Designing an antibody Fv against an Actinomycetota transcriptional repressor

A loop tyrosine marks the site on this target, a transcriptional repressor from Actinomycetota. The starting antibody gathers heavy-chain side chains around its ring and meets nearby arginines and glutamates with opposite charges.

Target: MSLDLLEDRLREHGYRVTTQRRAVFDAVAGLGHGTHEEILRHAQTVDASLNLSTVYRNLEVLEEIGLVRHAHLGHGSPTYHLADHHRHLHLVCSKCKEVLEVSVDTANPLVDELKTSHGFAVDIDHFAIQGLCSKCQS

Starting Fv: VH: EVQLVESGGGLVQPGGSLKLSCAASGFTFDDDHINWVRQAPGKGLEWVARILSDDDASDTYYADSVKDRFTISRDDSKNTAYLQMNNLKTEDTAVYYCARFGFSGGGITSYWGQGTLVTVSS VL: QTVVTQEPSLTVSPGGTVTLTCGSSTGAITDGDYANWVQQKPGQAPRGLIGSTNHRVSGTPARFSGSLLGGKAALTLSGVQPEDEAEYYCLLPVGPNYVFGGGTKLTVL

Folding the sequences together gives this model.
Amino acid sequence: MSLDLLEDRLREHGYRVTTQRRAVFDAVAGLGHGTHEEILRHAQTVDASLNLSTVYRNLEVLEEIGLVRHAHLGHGSPTYHLADHHRHLHLVCSKCKEVLEVSVDTANPLVDELKTSHGFAVDIDHFAIQGLCSKCQS
Amino acid sequence: EVQLVESGGGLVQPGGSLKLSCAASGFTFDDDHINWVRQAPGKGLEWVARILSDDDASDTYYADSVKDRFTISRDDSKNTAYLQMNNLKTEDTAVYYCARFGFSGGGITSYWGQGTLVTVSS
Amino acid sequence: QTVVTQEPSLTVSPGGTVTLTCGSSTGAITDGDYANWVQQKPGQAPRGLIGSTNHRVSGTPARFSGSLLGGKAALTLSGVQPEDEAEYYCLLPVGPNYVFGGGTKLTVL
């Protein structure tokens, strides 16, 4: 039996369960990482009347109740993901813009070196690495 | 420019009533959750109440210390929220701020008014 | 009846680094707890600094950063300036309500 985490968390924090709020949540889950516009397009397949301001408002609620988080993966708008994705390092292909998620532990040697050698504290949640994916190298 | 302006503060005797207003400008008020926060002289911040957006039918929530004495409401046609304070006590003496917390959403915004002083003196 | 606990006061030299912490009586603070930080300078209205653990409110200087540290929310100031002398509040949603910490008075000497 699957539990309806969305409904339970909404009610716990005094928010209402709405079809629009579920559509936004399901869009984040389905996309993995999505901008407001990507989330809107995905959620509009369920409710064509949704607009961008509704997406913003519902994402604020979903983040407040701990179900989604946002991250800055580059130069564009922030992206949203389920909260359990918070601990990933993002590799962004400069050519095709594909995002690869890897464990933040991959960055530990770099983060430790910057701290010990330069006194610099890396903000891992606002840290993404630009490069070329294997497809774009060929 | 986004602004929140509180008004309606003043001197009142214990057991009295006051109604505070929070007028908003520079944004569409009906899409926001609005909060009242107070600060007694020389003390820290205390959350008092909030009223949710239309998405949540303007549902209201209160700190235990003010529950059943204070009522938050909104009139979106005037871009204004209100805090009706009844049966005031000396411990309600504080500067009252209204605030939109805005702590998420990528374009994180937080707006606080300058506050209005309420003095409940016996 | 959640209690949010902060250091009552801290002192730091100009240019120094200081970390303020925020603990909850209900358990360890995680990203899902939506910890927020508010600054209040003497004689002024509060202003938001950090939301959702580590996201700067628009206009917050880069020397302010948020994180989690040992089950607490943390606010770190690197390269502290004299104008950072203020009171700093942690703020958590608790069910449908919010709870402020007692505040940390930061003195810059």

All structures here are computer models, and every effect on binding is predicted from them, not measured. Numbering is sequential along each chain. Antibody residues carry VH (heavy) or VL (light), and unlabelled residues are the target's. Each design is made from and compared with the parent sequence, the best so far.

1. Does VH R100K with VL Y98T help or hurt? Prediction: It hurts badly. In the parent sequence, VH Arg100 forms a salt bridge with Glu60 and VL Tyr98 hydrogen-bonds to Glu64. The variant cannot be placed reliably on the target. Both replacements are shorter and may not reach these helix glutamates, though either could be responsible.

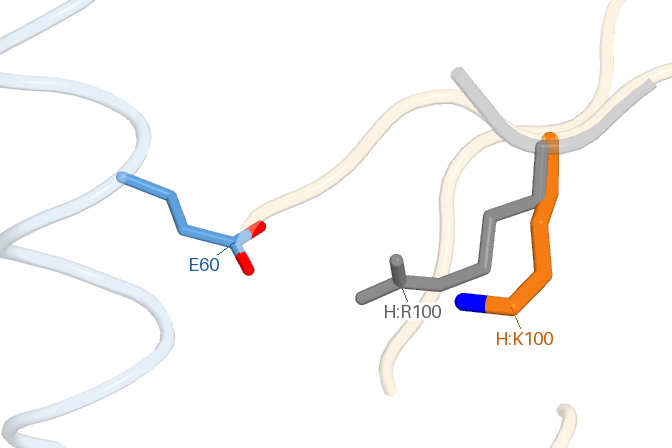
VH R100K overlaid on the parent pose near Glu60, with the old side chain gray, the new one orange and target residues blue. These views use one predicted model apiece and draw its polar contacts as dashes; the description keeps to bonds found in a majority of the models.

2. Would ordering VH D56E with VH S104K give me a better binder? Prediction: No, a worse one. VH Glu56 keeps the aspartate's salt bridge to Arg21 but loses its side-chain hydrogen bond to the Arg16 backbone, perhaps through extra length. VH Lys104 finds no lasting partner where serine grazed Glu60, and the bridge from VH Arg100 to Glu60 disappears.

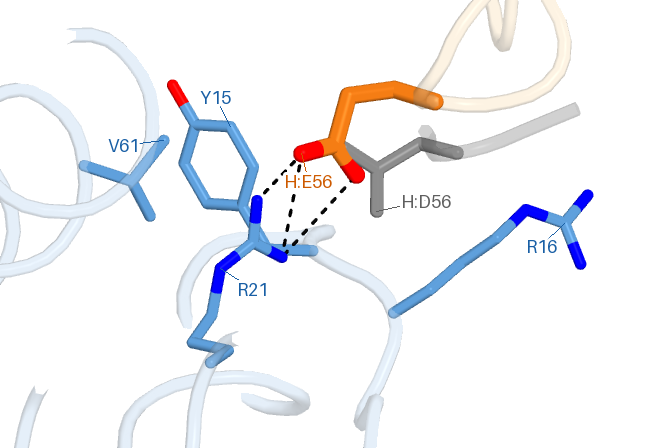
VH D56E with Tyr15, Arg16, Arg21 and Val61.

3. Can I order VL H55Y without worrying about losing binding? Prediction: Yes, binding should improve. This CDR-L2 position trades hydrogen bonds with Arg69 and His70 for packing against His72. VL Asn54 switches from Arg69 to His70, VH Ser104 settles against Glu60, and the VL Gly95 backbone bonds to His13, so the benefit may be partly indirect. This design becomes the parent sequence.

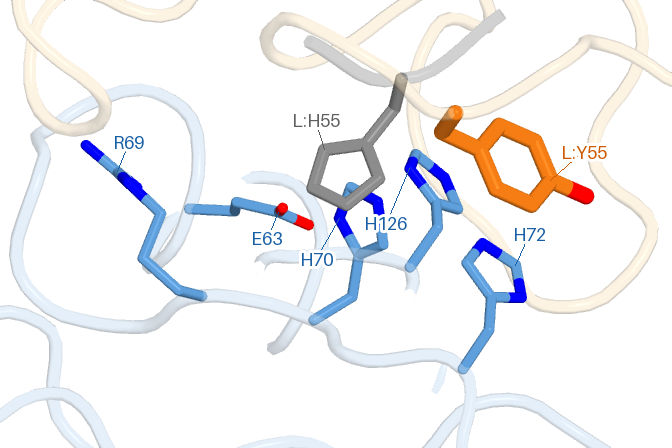
VL H55Y with Glu63, Arg69, His70 and His72.

4. Does VH D56K compromise binding relative to the parent sequence? Prediction: Yes, severely. VH Asp56 in CDR-H2 lies against Tyr15, bonds to the Arg16 backbone and pairs with Arg21. With lysine, no dependable bound arrangement emerges, plausibly because a positive charge now faces arginine.

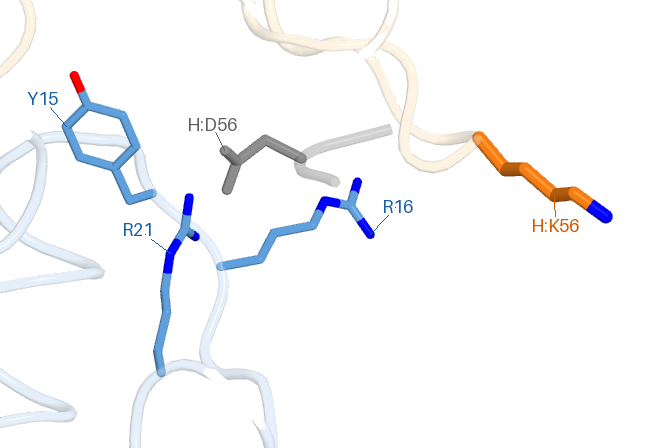
VH D56K overlaid on the parent pose, with Tyr15, Arg16 and Arg21.

5. How, does VL Y34N with VL V57F change binding? Prediction: It boosts binding. VL Tyr34 rested against Glu63 and Glu64; the smaller asparagine still touches Glu64 and hydrogen-bonds to the Glu63 backbone. The Fv shifts, VH Phe103 meets Glu64, and the backbones of VH Gly105 and VH Gly106 bond to Glu63 and Tyr80 respectively. VL position 57 makes no sustained contact either way, but may contribute indirectly. Both substitutions are carried forward.

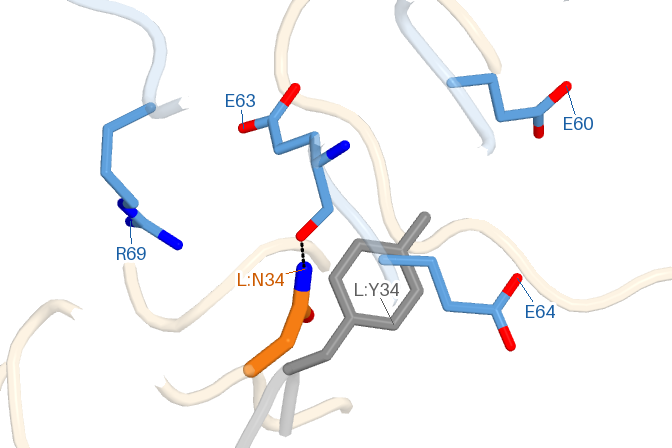
VL Y34N with Glu60, Glu63, Glu64 and Arg69.

6. Could VH D59N strengthen the antibody's hold on the target? Prediction: No, it likely reduces binding sharply. VH Asp59 forms a salt bridge with Arg16, and with asparagine the placement of the Fv becomes uncertain. Since the amide is nearly the same size, charge is probably what matters.

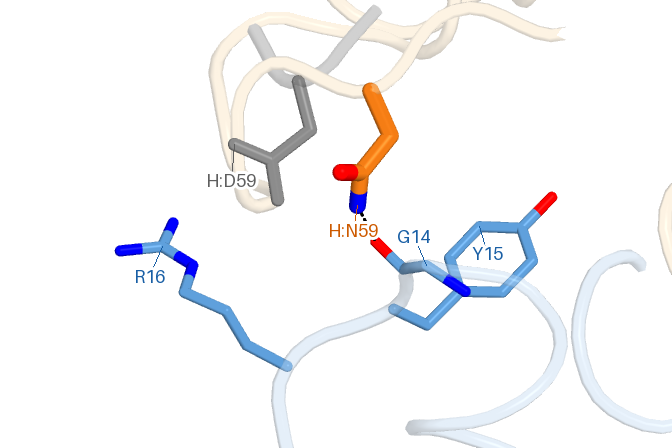
VH D59N with Gly14, Tyr15 and Arg16.

7. Does VH A57D with VL S52R help or hurt? Prediction: It hurts greatly. VH Asp57 adds a salt bridge to Arg16, which alanine only touched. VL Arg52 pairs with Glu63 and reaches the Glu60 backbone, but gives up serine's hydrogen bonds to Arg69. The Fv moves, separating VH Arg100 from Glu60 and VH Phe103 from Glu64. The new charge pairs apparently cannot repay those losses.

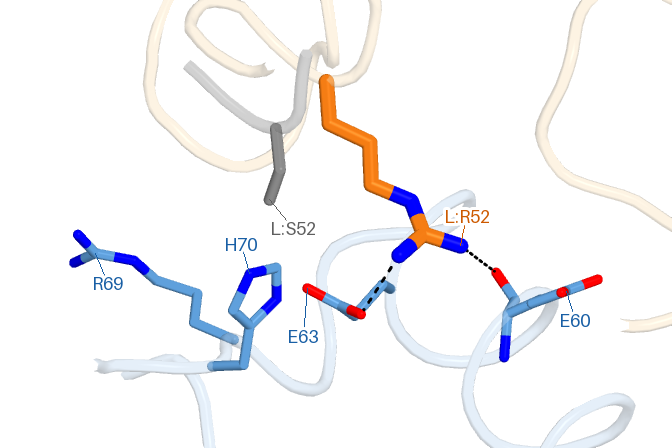
VL S52R with Glu60, Glu63, Arg69 and His70.

8. Would ordering VH F103L with VL D31G give me a better binder? Prediction: No, a much worse one. VH Leu103 only grazes Glu60, whereas phenylalanine pressed against Glu64. VL Gly31 lacks the carboxylate that paired with Arg69 and bonded to the Asp84 backbone. The Fv shifts and CDR-L2 loses hydrogen bonds; the substitutions' effects cannot be separated.

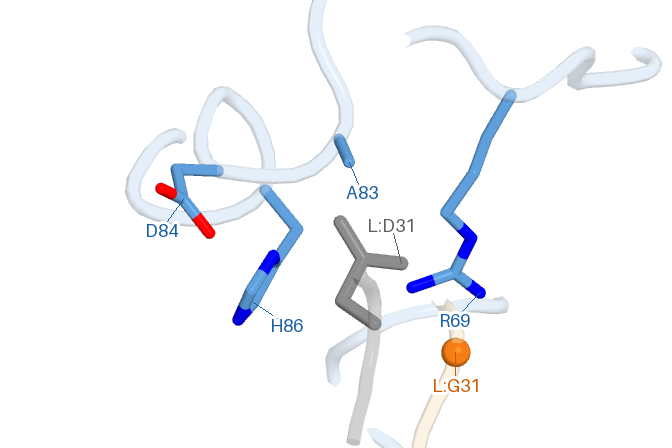
VL D31G with Arg69, Ala83, Asp84 and His86.

9. Can I order VL D31E with VL Y98K without risking binding? Prediction: No, binding likely drops steeply. The longer VL Glu31 leaves Arg69 and sits near Asp125, where like charges may repel. VL Lys98 replaces tyrosine's hydrogen bond and packing at Glu64 with a salt bridge, while the Fv shifts and VH Phe103 moves from Glu64 to Glu60.

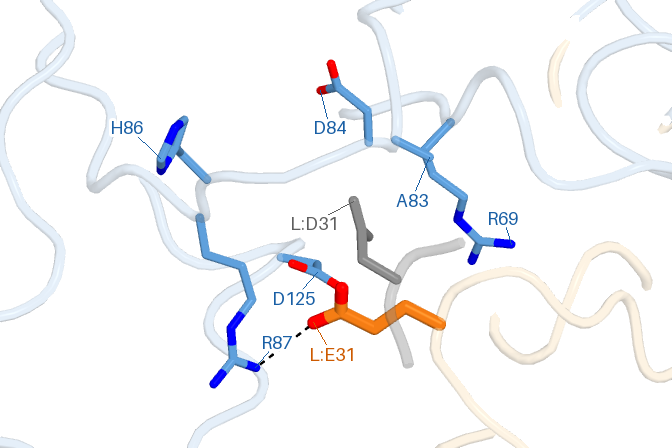
VL D31E with Arg69, Asp84 and Asp125.

10. Does VH D54K with VL G32A compromise binding? Prediction: No, it is an improvement. VH position 54 has no regular target partner before or after. VL Ala32 gives up glycine's backbone hydrogen bond to Arg9 and lightly brushes Arg9, Glu64, Ile65 and Gly66. The VH Phe103 backbone gains a bond to Glu60, while VL Asp31 loses its bond to Asp84. These contacts do not clearly explain the gain. Both substitutions join the parent sequence.

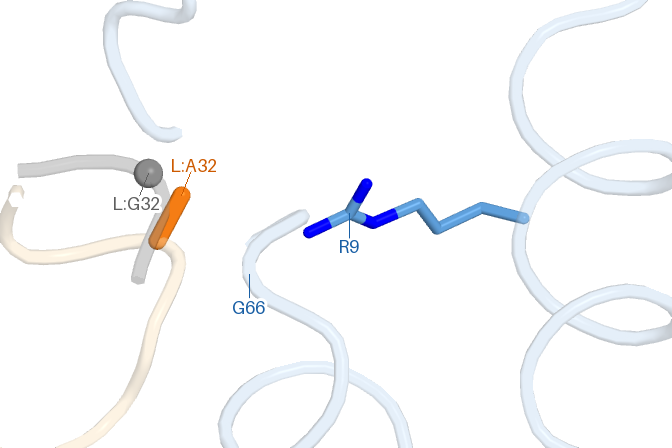
VL G32A with Arg9 and Gly66, the old binder overlaid on the new pose.

11. How does VH F103Y change binding to the target? Prediction: It erodes binding severely. VH Phe103 lies against Glu64 and bonds to Glu60 through its backbone, but tyrosine merely skims both. Neighbouring VH Ser104 loses its hydrogen bonds to Glu63 and Tyr80, and VH Gly105 its bond to Glu63. An added hydroxyl seems enough to unseat this stretch of CDR-H3.

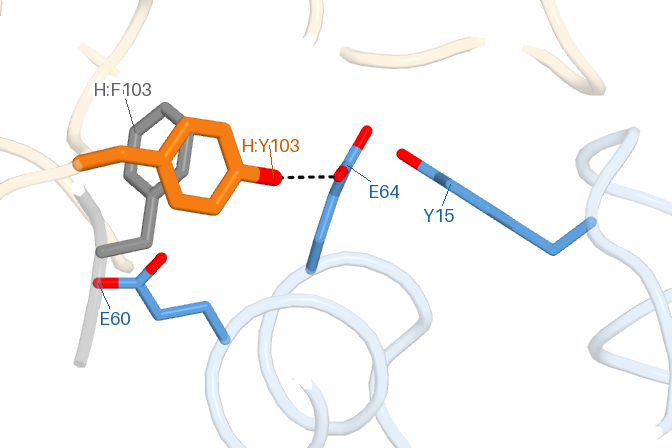
VH F103Y with Tyr15, Glu60 and Glu64.

12. Could VH H33M with VL D31Y boost affinity? Prediction: No, it likely reduces it greatly. VH Met33 touches Tyr15 as histidine did. VL Tyr31 stays against Arg69 and hydrogen-bonds to Asp125, but cannot keep aspartate's salt bridge. That loss may matter, although VH Arg50, VH Phe103 and VH Ser104 also lose hydrogen bonds, and methionine may share the blame.

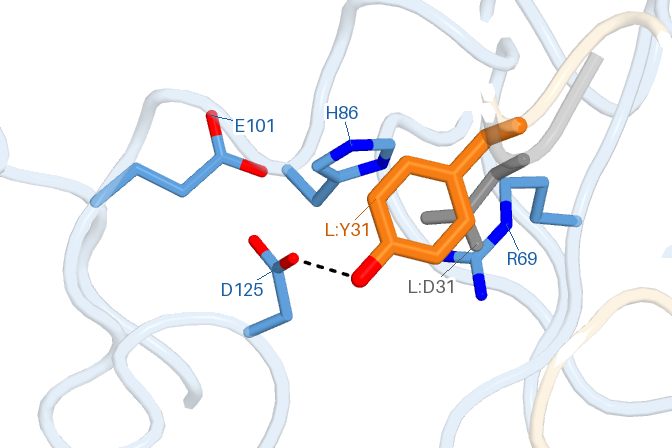
VL D31Y with Arg69, His86, Glu101 and Asp125.

13. Does VH S104G with VL D31S help or hurt? Prediction: It hurts badly. VH Gly104 lacks the hydroxyl that bonded to Glu63 and Tyr80, and neutral VL Ser31 lets go of Arg69. VL Ser52 and VL Asn54 also lose their bonds to Arg69 and His70 respectively, suggesting that contacts along this target strand depend on one another.

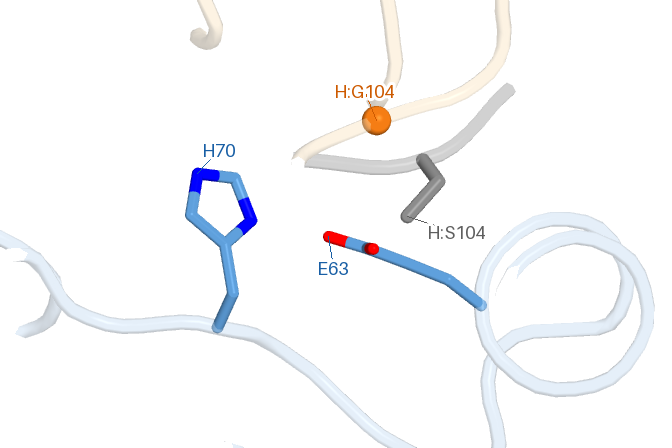
VH S104G with Glu63 and His70, the old binder overlaid on the new pose.

14. Would ordering VH D31Y with VL P93F give me a better binder than I have now? Prediction: No, a worse one. VH Tyr31 still touches Arg57 but forfeits the salt bridge. VL Phe93 extends proline's contact with Glu64 to His13 and Tyr15, yet CDR-H3 loses hydrogen bonds to Glu60 and Tyr80. The extra packing appears not to compensate.

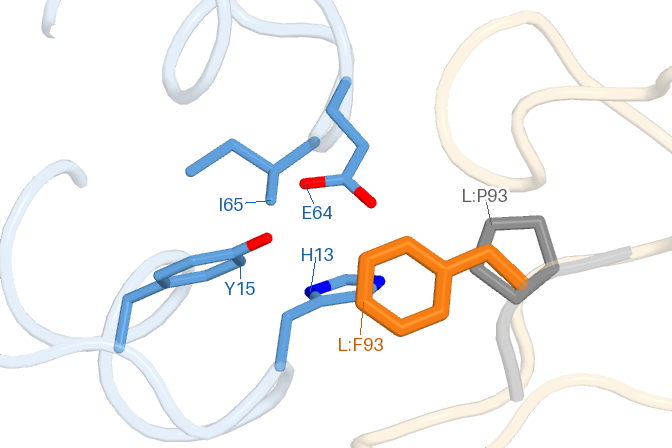
VL P93F with His13, Tyr15, Glu64 and Ile65, the old binder overlaid on the new pose.

15. Can I order VH D56L without fear of losing binding? Prediction: No, binding likely falls sharply. Leucine resembles aspartate in shape but cannot pair with Arg21 or accept a side-chain hydrogen bond from the Arg16 backbone, and no convincing complex emerges. Losing the carboxylate therefore seems costly even without a charge reversal.

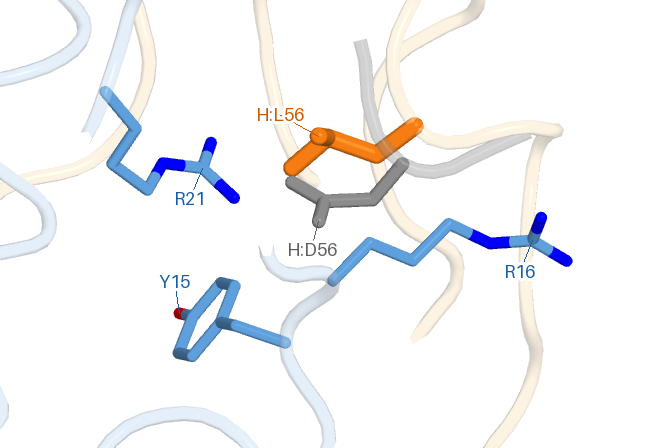
VH D56L overlaid on the parent pose, with Tyr15, Arg16 and Arg21.

16. Does VL P93N compromise binding relative to the parent sequence? Prediction: Yes, heavily. Asparagine hydrogen-bonds to Glu64 where proline leaned against it, but VH Ser104 and VH Gly105 lose bonds to Glu63, and VH Gly106 to Tyr80. The compact, rigid proline in CDR-L3 may help hold CDR-H3 in position.

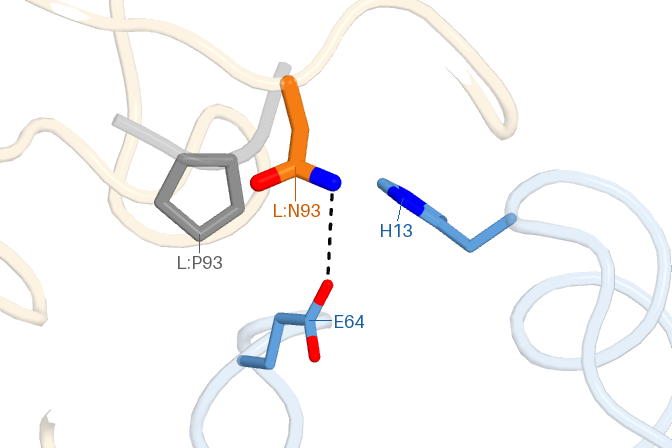
VL P93N with His13 and Glu64.

17. How, briefly, does VH F103V with VL Y98K change binding? Prediction: It erodes binding. VH Val103 touches Glu63 and Glu64 but loses the backbone bond to Glu60. VL Lys98 again swaps tyrosine's contacts for a salt bridge with Glu64, and CDR-H3 sheds hydrogen bonds to Glu63 and Tyr80. Losing either aromatic ring could be the cause.

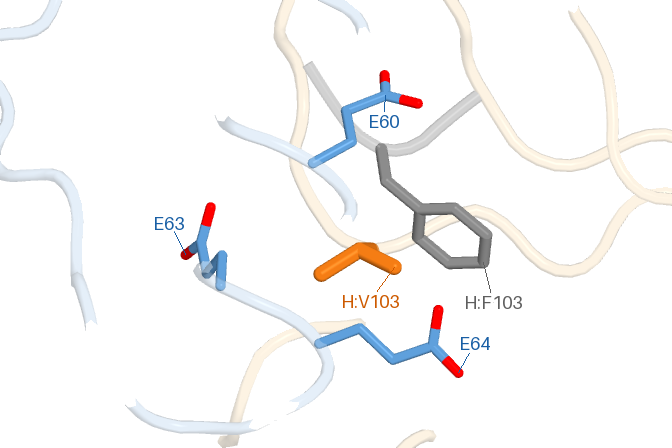
VH F103V with Glu60, Glu63 and Glu64.

The best overall is design 10, predicted to bind far better than the starting Fv, with a confidently modelled interface. It carries VH D54K, VL G32A, VL Y34N, VL H55Y and VL V57F.

Final Fv: VH: EVQLVESGGGLVQPGGSLKLSCAASGFTFDDDHINWVRQAPGKGLEWVARILSKDDASDTYYADSVKDRFTISRDDSKNTAYLQMNNLKTEDTAVYYCARFGFSGGGITSYWGQGTLVTVSS VL: QTVVTQEPSLTVSPGGTVTLTCGSSTGAITDADNANWVQQKPGQAPRGLIGSTNYRFSGTPARFSGSLLGGKAALTLSGVQPEDEAEYYCLLPVGPNYVFGGGTKLTVL

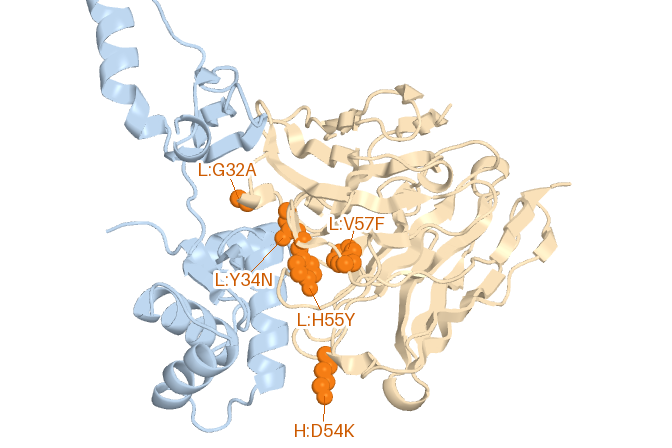
The final complex, with the target pale blue, the binder pale orange and side chains that differ from the start as orange spheres.

What does this target want from a binder? Around Tyr15, the predictions favor acids facing arginines: VH Asp56 for Arg21 and the Arg16 backbone, and VH Asp59 for Arg16. Paired substitutions suggest, less directly, keeping VL Asp31 at Arg69, VH Asp31 at Arg57 and VH Arg100 at Glu60.

Around Glu63 and Glu64, they favor close fit and hydrogen bonding. The rings of VH Phe103, VL Pro93 and probably VL Tyr98 suit Glu64, while small polar side chains at VH Ser104, VL Asn34 and VL Ser52 appear to suit Glu63. Nearby, tyrosine is preferred to histidine at VL position 55, against His72.

The predictions argue against neutralizing, reversing or lengthening the aspartates that meet arginines, and against adding a hydroxyl to VH Phe103. They also disfavor gaining a salt bridge or extra packing at the expense of CDR-H3's contacts with Glu60, Glu63 and Tyr80.